User: What surface does this 64-residue minibinder cover on its target, a MarR-family DNA-binding transcriptional regulator from Streptosporangiales?

Target: MIDSIYHVAMVEGPPRGGLPEGLASLAGFQLSKCGWWMEQRVEEELRPLGIRVRHFLVLAMLDSSGTLSQQDMAGYLLLDPTLMVGLVDDLEERGLCERARDPRDRRRYSVAITEDGRALHRRARAAADRVGDEVFGPLDEEELRVLVRAVGRVMEPFWAEQAVRPRRKSAG

Starting binder: VENSEKVMVSRSQAFLTILARNFIAKTGKEYTEDQFRRFFKVFGVSEELFEYNYSIYKKAIDNR

Here is the predicted structure of the unmutated complex.
């Protein structure tokens, strides 16, 4: 019984109309399901722009930080360097960013956003903002404030656990 | 005037904050303040909300 309730809550999400009280105390579980849905909504809104969330994150970093090496970007975005190469390839083929030899190491690349890349980043940002307004549209100002605080409090034990006992990653 | 308990939050800022937390949680890694700040900035989260979230993260790490 508990395993069945746990599976439904972790995989399928709760019915509309609310959670049973016992499951409502598992705010971390609800946040996981909401997080998945929120990401899916963002990916859906980015699809007409021809990019994925990870492309958006690369553009956002370049727009805010200027020219960066691919290695530095991979470190800042916590992405595998091989994956980063592919993301930059995709963006460069579309004229959204461009590579040049890294001045500190001519065997490495520095990457800069183009004007088309900045324009696409602004459109992607607007799309992400629209998703947020839509998803949280039912919430008033007090509920939003409480939500952000509550999520932060729920995450405290998770971050403490991660720092002491790093989780094993599943295959990506 | 406002402390971490009364931070004003727009719908998009609440959304982006929660999304950024979810991405960080997936990595399973410990972050420096600079990494945490850059990551939240990439999501478009305001400095005020970043500082609030970092204080919670740092408190959890410091209490391990």
């Amino acid at each position: 019984m508990i395993d069945s309730i746990y599976h439904v809550a972790m995989v399928e999400g709760p019915p509309r109309g609310g959670l049973p009280e016992g499951l409502a105390s598992l705010a971390g579980f609800q946040l996981s399901k909401c997080g998945w849905w929120m990401e899916q909504r963002v990916e859906e809104e980015l699809r007409p722009l021809g990019i994925r969330v990870r492309h958006f994150l690369v553009l956002a970093m370049l727009d805010s930080s200027g020219t960066l090496s691919q290695q530095d970007m991979a470190g800042y975005l916590l992405l595998d360097p091989t994956l980063m190469v592919g993301l930059v390839d995709d963006l460069e083929e579309r004229g959204l960013c461009e590579r040049a030899r890294d001045p500190r190491d001519r065997r490495r690349y520095s990457v800069a956003i183009t004007e088309d890349g900045r324009a696409l980043h602004r459109r992607a940002r607007a799309a992400a903002d629209r998703v947020g307004d839509e998803v949280f549209g039912p919430l008033d100002e007090e509920e939003l404030r409480v939500l952000v605080r509550a999520v932060g409090r729920v995450m405290e034990p998770f971050w403490a656990e991660q720092a002491v006992r790093p989780r094993r990653k599943s295959a990506g | 005037v406002e402390n971490s308990e009364k931070v004003m939050v727009s719908r998009s800022q609440a959304f982006l904050t929660i999304l950024a937390r979810n991405f960080i949680a997936k990595t399973g890694k410990e972050y420096t303040e600079d990494q945490f700040r850059r990551f939240f900035k990439v999501f478009g989260v305001s400095e005020e909300l970043f500082e609030y979230n970092y204080s919670i993260y740092k408190k959890a790490i410091d209490n391990r």

Reply: It covers a broad, mostly helical surface where hydrophobic patches lie among charged residues. The binder's first helix rests against the target's Met38, Phe136 and Leu144, its second against Leu57, Met61 and Tyr76, and its third along the stretch from Val148 to Val164. All structures and changes in binding here come from computation, not measurement. Each variant is compared with the parent, meaning the best design so far.

User: What does V42S do in the second helix?

Reply: V42S is predicted to leave binding about the same. The binder's Val42 sits against the target's Leu57, Met61 and Leu77, and its backbone hydrogen-bonds to Arg125. The smaller, polar serine only grazes that patch. New contacts elsewhere, including a hydrogen bond from binder Arg38 to target Tyr76, may compensate. The parent keeps valine.

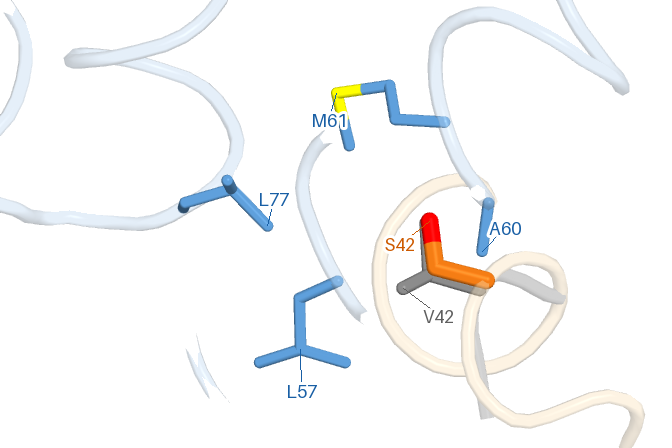
V42S beside target Leu57, Ala60, Met61 and Leu77, with the old side chain gray, the new one orange and target residues blue. Only one of the repeated predictions is pictured each time, with dashes for its possible hydrogen bonds; the text counts only contacts that most of the models share.

User: And L49S, in the third helix?

Reply: This swap is predicted to impair binding. The binder's Leu49 only brushes target Val148, yet with serine the complex cannot be modelled reliably. Leucine may support the binder's own fold, since so slight a contact hardly explains the result.

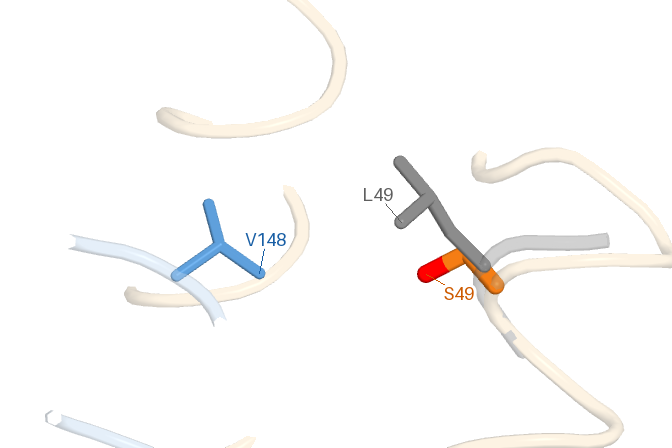
L49S next to target Val148.

User: How does M8K fare, in the loop before the first helix?

Reply: M8K is predicted to improve binding, and this variant becomes the parent. Both side chains make only glancing contact with target Glu141, though lysine's positive charge may suit that acidic neighbour. Elsewhere, binder Ala14 and Lys29 gain contacts with target Leu144 and Leu78, respectively, while binder Val42 loses target Leu77.

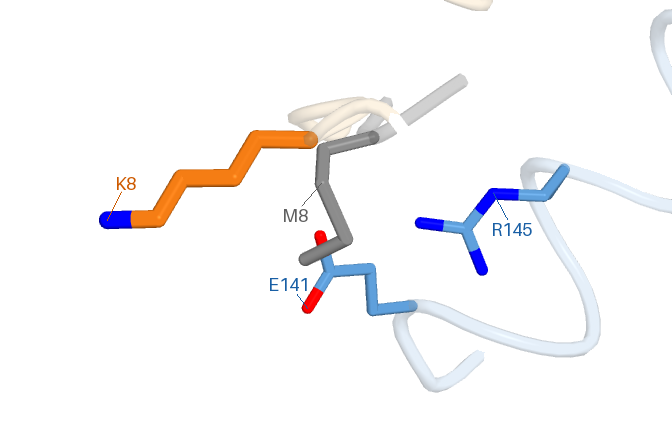
M8K near target Glu141 and Arg145.

User: What about F43Y, in the second helix?

Reply: Tyrosine here is predicted to impair binding. Either ring lies against target Leu57, and the backbone hydrogen bond to target Arg125 persists, so the contacts offer no clear cause. The added hydroxyl may be poorly accommodated in a hydrophobic spot.

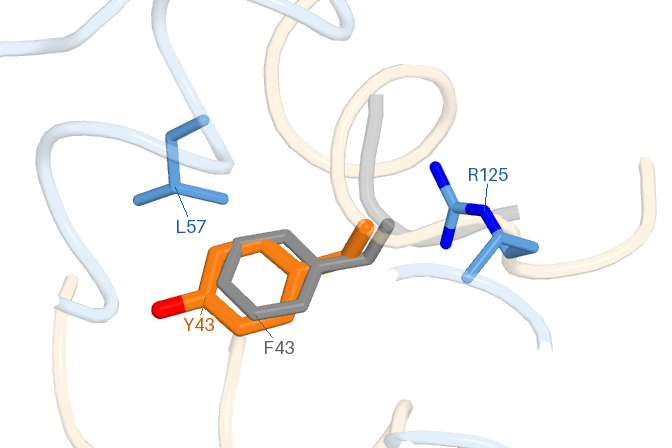
F43Y with target Leu57 and Arg125.

User: Does Q35V, in the same helix, change anything?

Reply: Predicted binding is essentially unchanged, so glutamine stays. The binder's Gln35 skims target Gly75 and Leu78, whereas valine settles against Leu78. Meanwhile binder Tyr31 trades that leucine for target Trp159 and Gln162, and other contacts come and go, perhaps cancelling out.

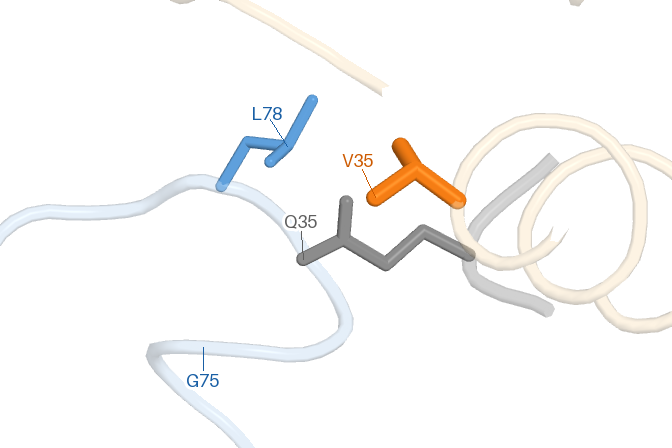
Q35V beside target Gly75 and Leu78.

User: What happens with V7T, in the opening loop?

Reply: V7T is predicted to impair binding. The backbone of binder Val7 hydrogen-bonds to target Arg145, but threonine holds no lasting contact, and nearby binder Val9 loses target Leu144. The two side chains are similar in shape, so added polarity may be what unsettles the loop.

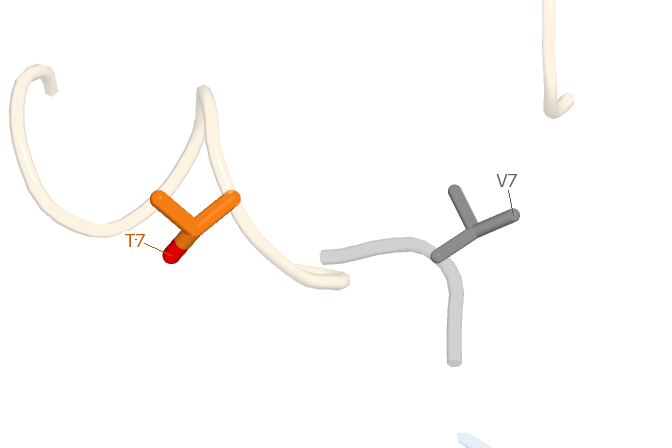
V7T, with the old binder laid onto the new pose and no target residue close enough to draw.

User: And A60F, in the third helix?

Reply: The prediction is that it impairs binding. The binder's Ala60 touches target Glu156 and Trp159, and phenylalanine adds the target's Ala160. However, binder Arg21 loses its hold on target Val148 and Val151, and binder Ile56 leaves Glu156. The bulky ring may gain its contact by displacing its neighbours.

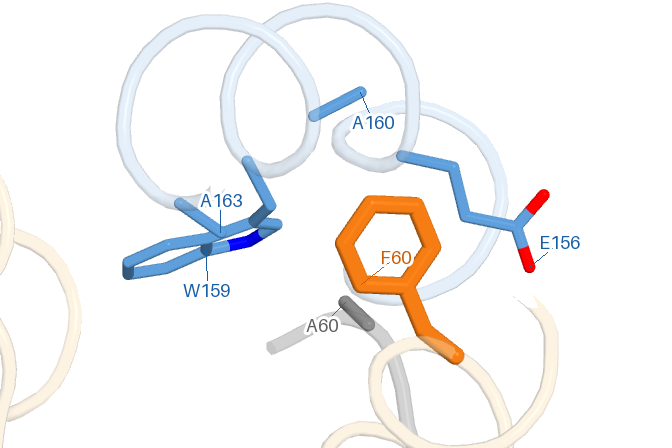
A60F among target Glu156, Trp159, Ala160 and Ala163.

User: What does R11V do in the first helix?

Reply: It is predicted to impair binding severely. The binder's Arg11 lies along target Asp133, Phe136, Gly137 and Leu144, and hydrogen-bonds to the backbone of Phe136, Gly137 and Leu139. With valine, no dependable binding arrangement emerges. A short hydrophobic side chain cannot donate those bonds, which suggests that arginine anchors this end of the helix.

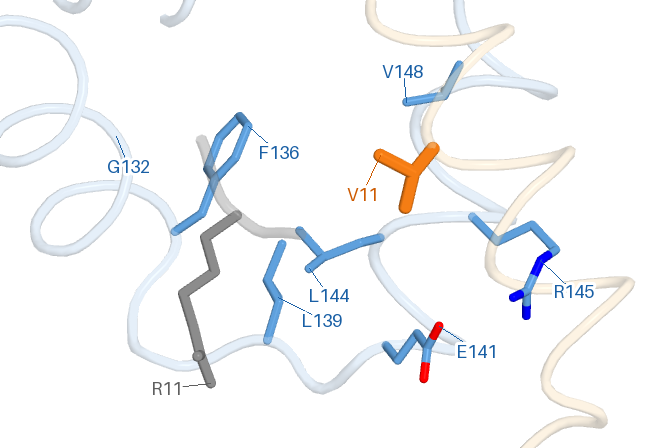
R11V laid onto the parent's pose, near target Phe136, Leu139 and Leu144.

User: How about G44K, just after the second helix?

Reply: G44K is predicted to impair binding. Glycine and lysine both scarcely reach target Arg125, but the variant loses the bond between that arginine and the backbone of binder Val42. The turn may need glycine's flexibility, or the two positive charges may repel.

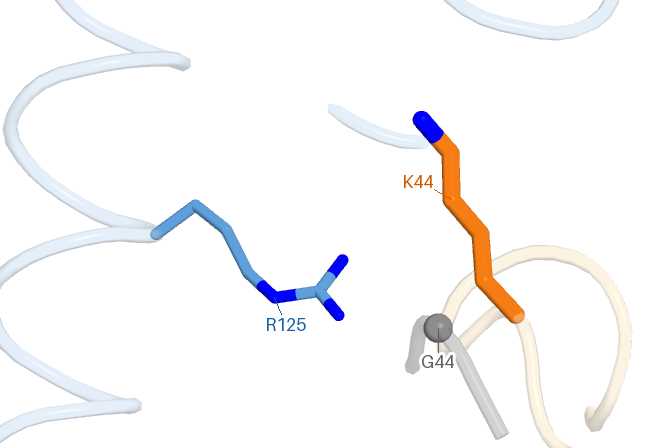
G44K next to target Arg125.

User: What comes of R38M, in the second helix?

Reply: This swap is predicted to improve binding and joins M8K in the parent. The binder's Arg38 rests on target Tyr76, while methionine reaches both Tyr76 and Met61. A flexible, uncharged side chain plausibly suits this hydrophobic patch better, even though a few contacts elsewhere are lost.

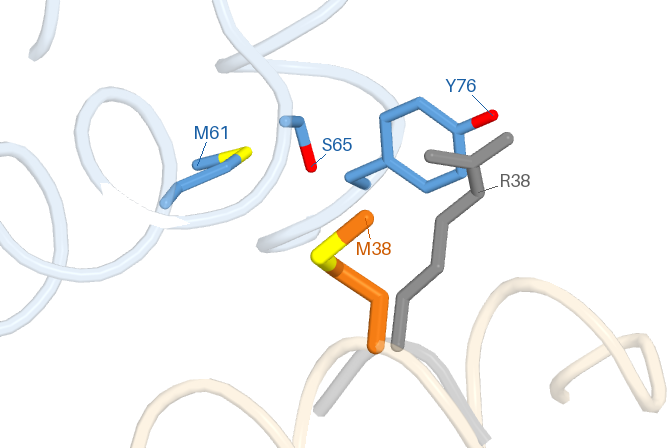
R38M with target Met61, Ser65 and Tyr76.

User: And F43D?

Reply: Aspartate is predicted to impair binding greatly. The parent's Phe43 leans on target Leu57, whereas the variant cannot be placed on the target with any certainty. Together with F43Y, this suggests that the position favors a wholly nonpolar side chain and tolerates a small, charged one especially poorly.

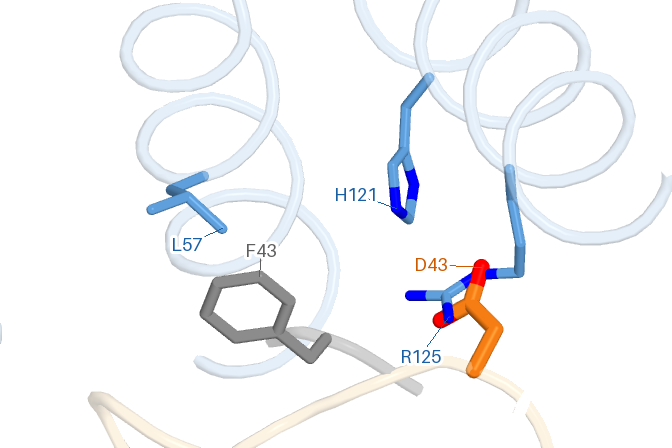
F43D laid onto the parent's pose, beside target Leu57, His121 and Arg125.

User: What about F15Q, in the first helix?

Reply: F15Q is predicted to impair binding sharply. The binder's Phe15 fills a pocket lined by the target's Met38, Val42, Val131, Gly132, Val135 and Phe136. Glutamine hydrogen-bonds to the target backbone at Ala128 and Gly132, but loses target Val42 and Val135. Those bonds apparently cannot replace a buried aromatic ring.

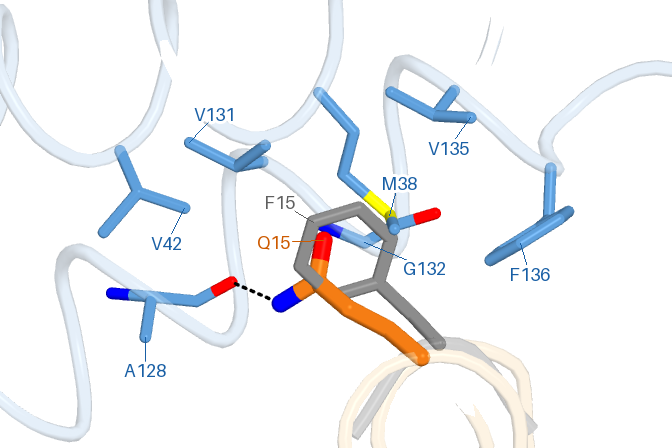
F15Q among target Met38, Val42, Ala128, Val131, Gly132, Val135 and Phe136.

User: How does N3L fare, near the binder's N-terminus?

Reply: Binding is predicted to improve, so N3L is carried forward. Asparagine has no stable partner on the target, while leucine lies against target Arg145 and Arg149, and its backbone hydrogen-bonds to Arg145. Backbone bonds also form from binder Ser4 and Val7 to that arginine, and from binder Val9 to target Glu141. Leucine may settle the whole loop by resting on the arginines' hydrocarbon stems.

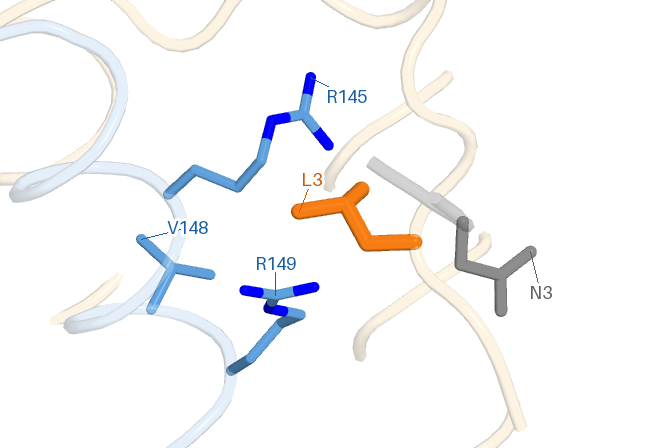
N3L beside target Arg145, Val148 and Arg149.

User: What does I18L do in the first helix?

Reply: It makes no appreciable difference to predicted binding, and isoleucine stays. Both isomers fit against the target's Met38, Phe136 and Leu147. Leucine picks up target Val151 as binder Arg21 loses it, which may amount to an even exchange.

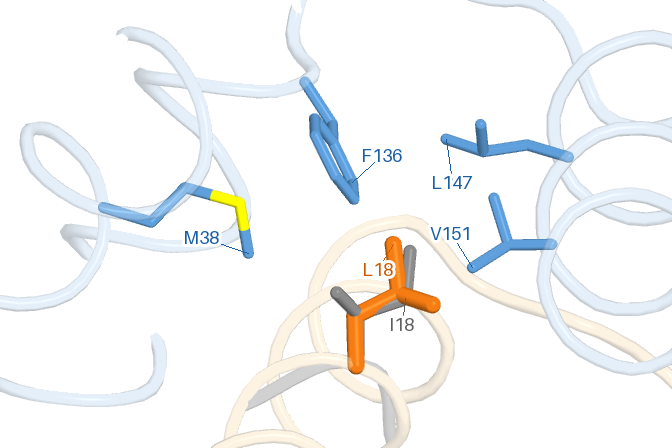
I18L with target Met38, Phe136, Leu147 and Val151.

User: And A60S?

Reply: Binding is predicted to hold steady, so the parent keeps alanine. In this parent, binder Ala60 touches target Glu156. Serine adds a hydrogen bond to that residue's backbone and touches target Trp159, but contacts with target Val148 and Val151 lapse elsewhere. Considered alongside A60F, small size seems to matter more here than polarity.

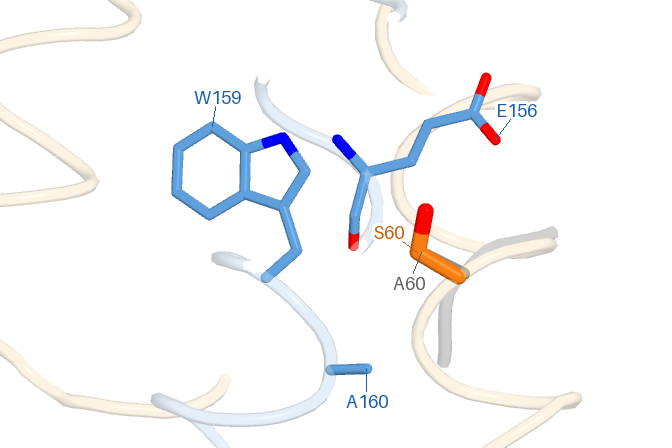
A60S near target Glu156, Trp159 and Ala160.

User: What happens with L49E?

Reply: L49E is predicted to impair binding substantially. Where leucine just grazes target Val148, glutamate forms a salt bridge with target Arg149. Yet binder Leu3 and Ser4 lose their grip on target Arg145. Since serine also fares poorly here, a hydrophobic residue may be needed to organize this part of the binder, and a salt bridge seems no substitute.

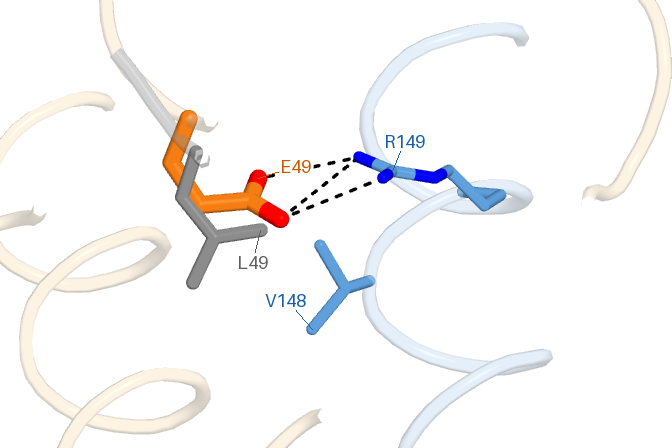
L49E beside target Val148 and Arg149.

User: How about R21L, in the first helix?

Reply: R21L is predicted to improve binding and is kept. The binder's Arg21 hydrogen-bonds to the backbone of target Val148 and touches Val151 and Trp159. Leucine retains only Trp159, but binder Ile18 takes up Val151, and binder Lys59 and Ala60 gain target Glu156 and Ala160, respectively. Removing a charge from these hydrophobic surroundings may let the helices seat better.

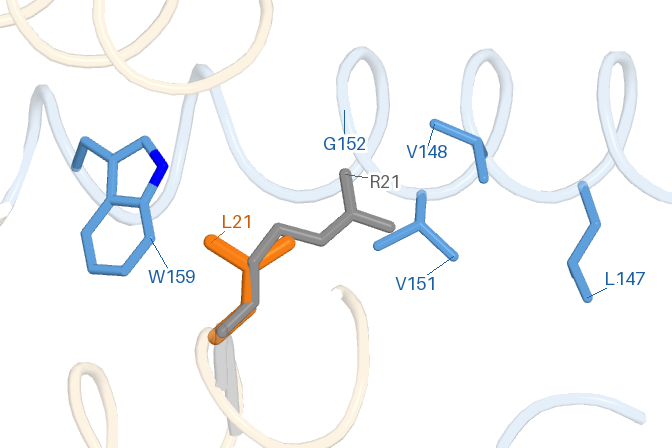
R21L among target Leu147, Val148, Val151, Gly152 and Trp159.

User: Which design comes out best overall?

Reply: The one carrying N3L/M8K/R21L/R38M, a combination predicted to improve binding greatly over the start.

Its sequence is: VELSEKVKVSRSQAFLTILALNFIAKTGKEYTEDQFRMFFKVFGVSEELFEYNYSIYKKAIDNR

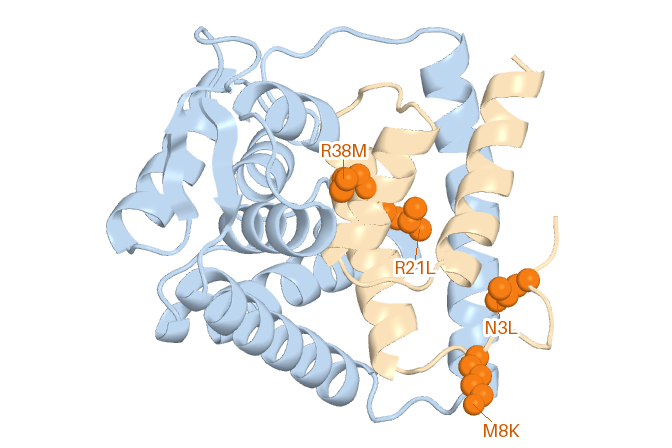
The final complex, with the target pale blue, the binder pale orange and the side chains changed by N3L/M8K/R21L/R38M as orange spheres.

User: What does this target want from a binder?

Reply: The predictions favor a first helix with Arg11 bonding to the target backbone around Phe136, and Phe15 filling the adjacent hydrophobic pocket. They also favor nonpolar side chains elsewhere on the binder: Phe43 against target Leu57, Met38 against target Met61 and Tyr76, and Leu21 against target Trp159. In the binder's opening loop, they prefer Leu3 beside target Arg145 and Arg149, valine at position 7, and Lys8 near target Glu141. Binder Gly44 and Leu49 appear worth keeping despite little direct contact.

There is some latitude, since binder position 18 accepts isoleucine or leucine, 35 glutamine or valine, 42 valine or serine, and 60 alanine or serine. The predictions argue against shortening Arg11 to valine, adding bulk at 60, or putting polar groups at 7, 15, 43 or 49, even when the swap offers a new hydrogen bond or salt bridge.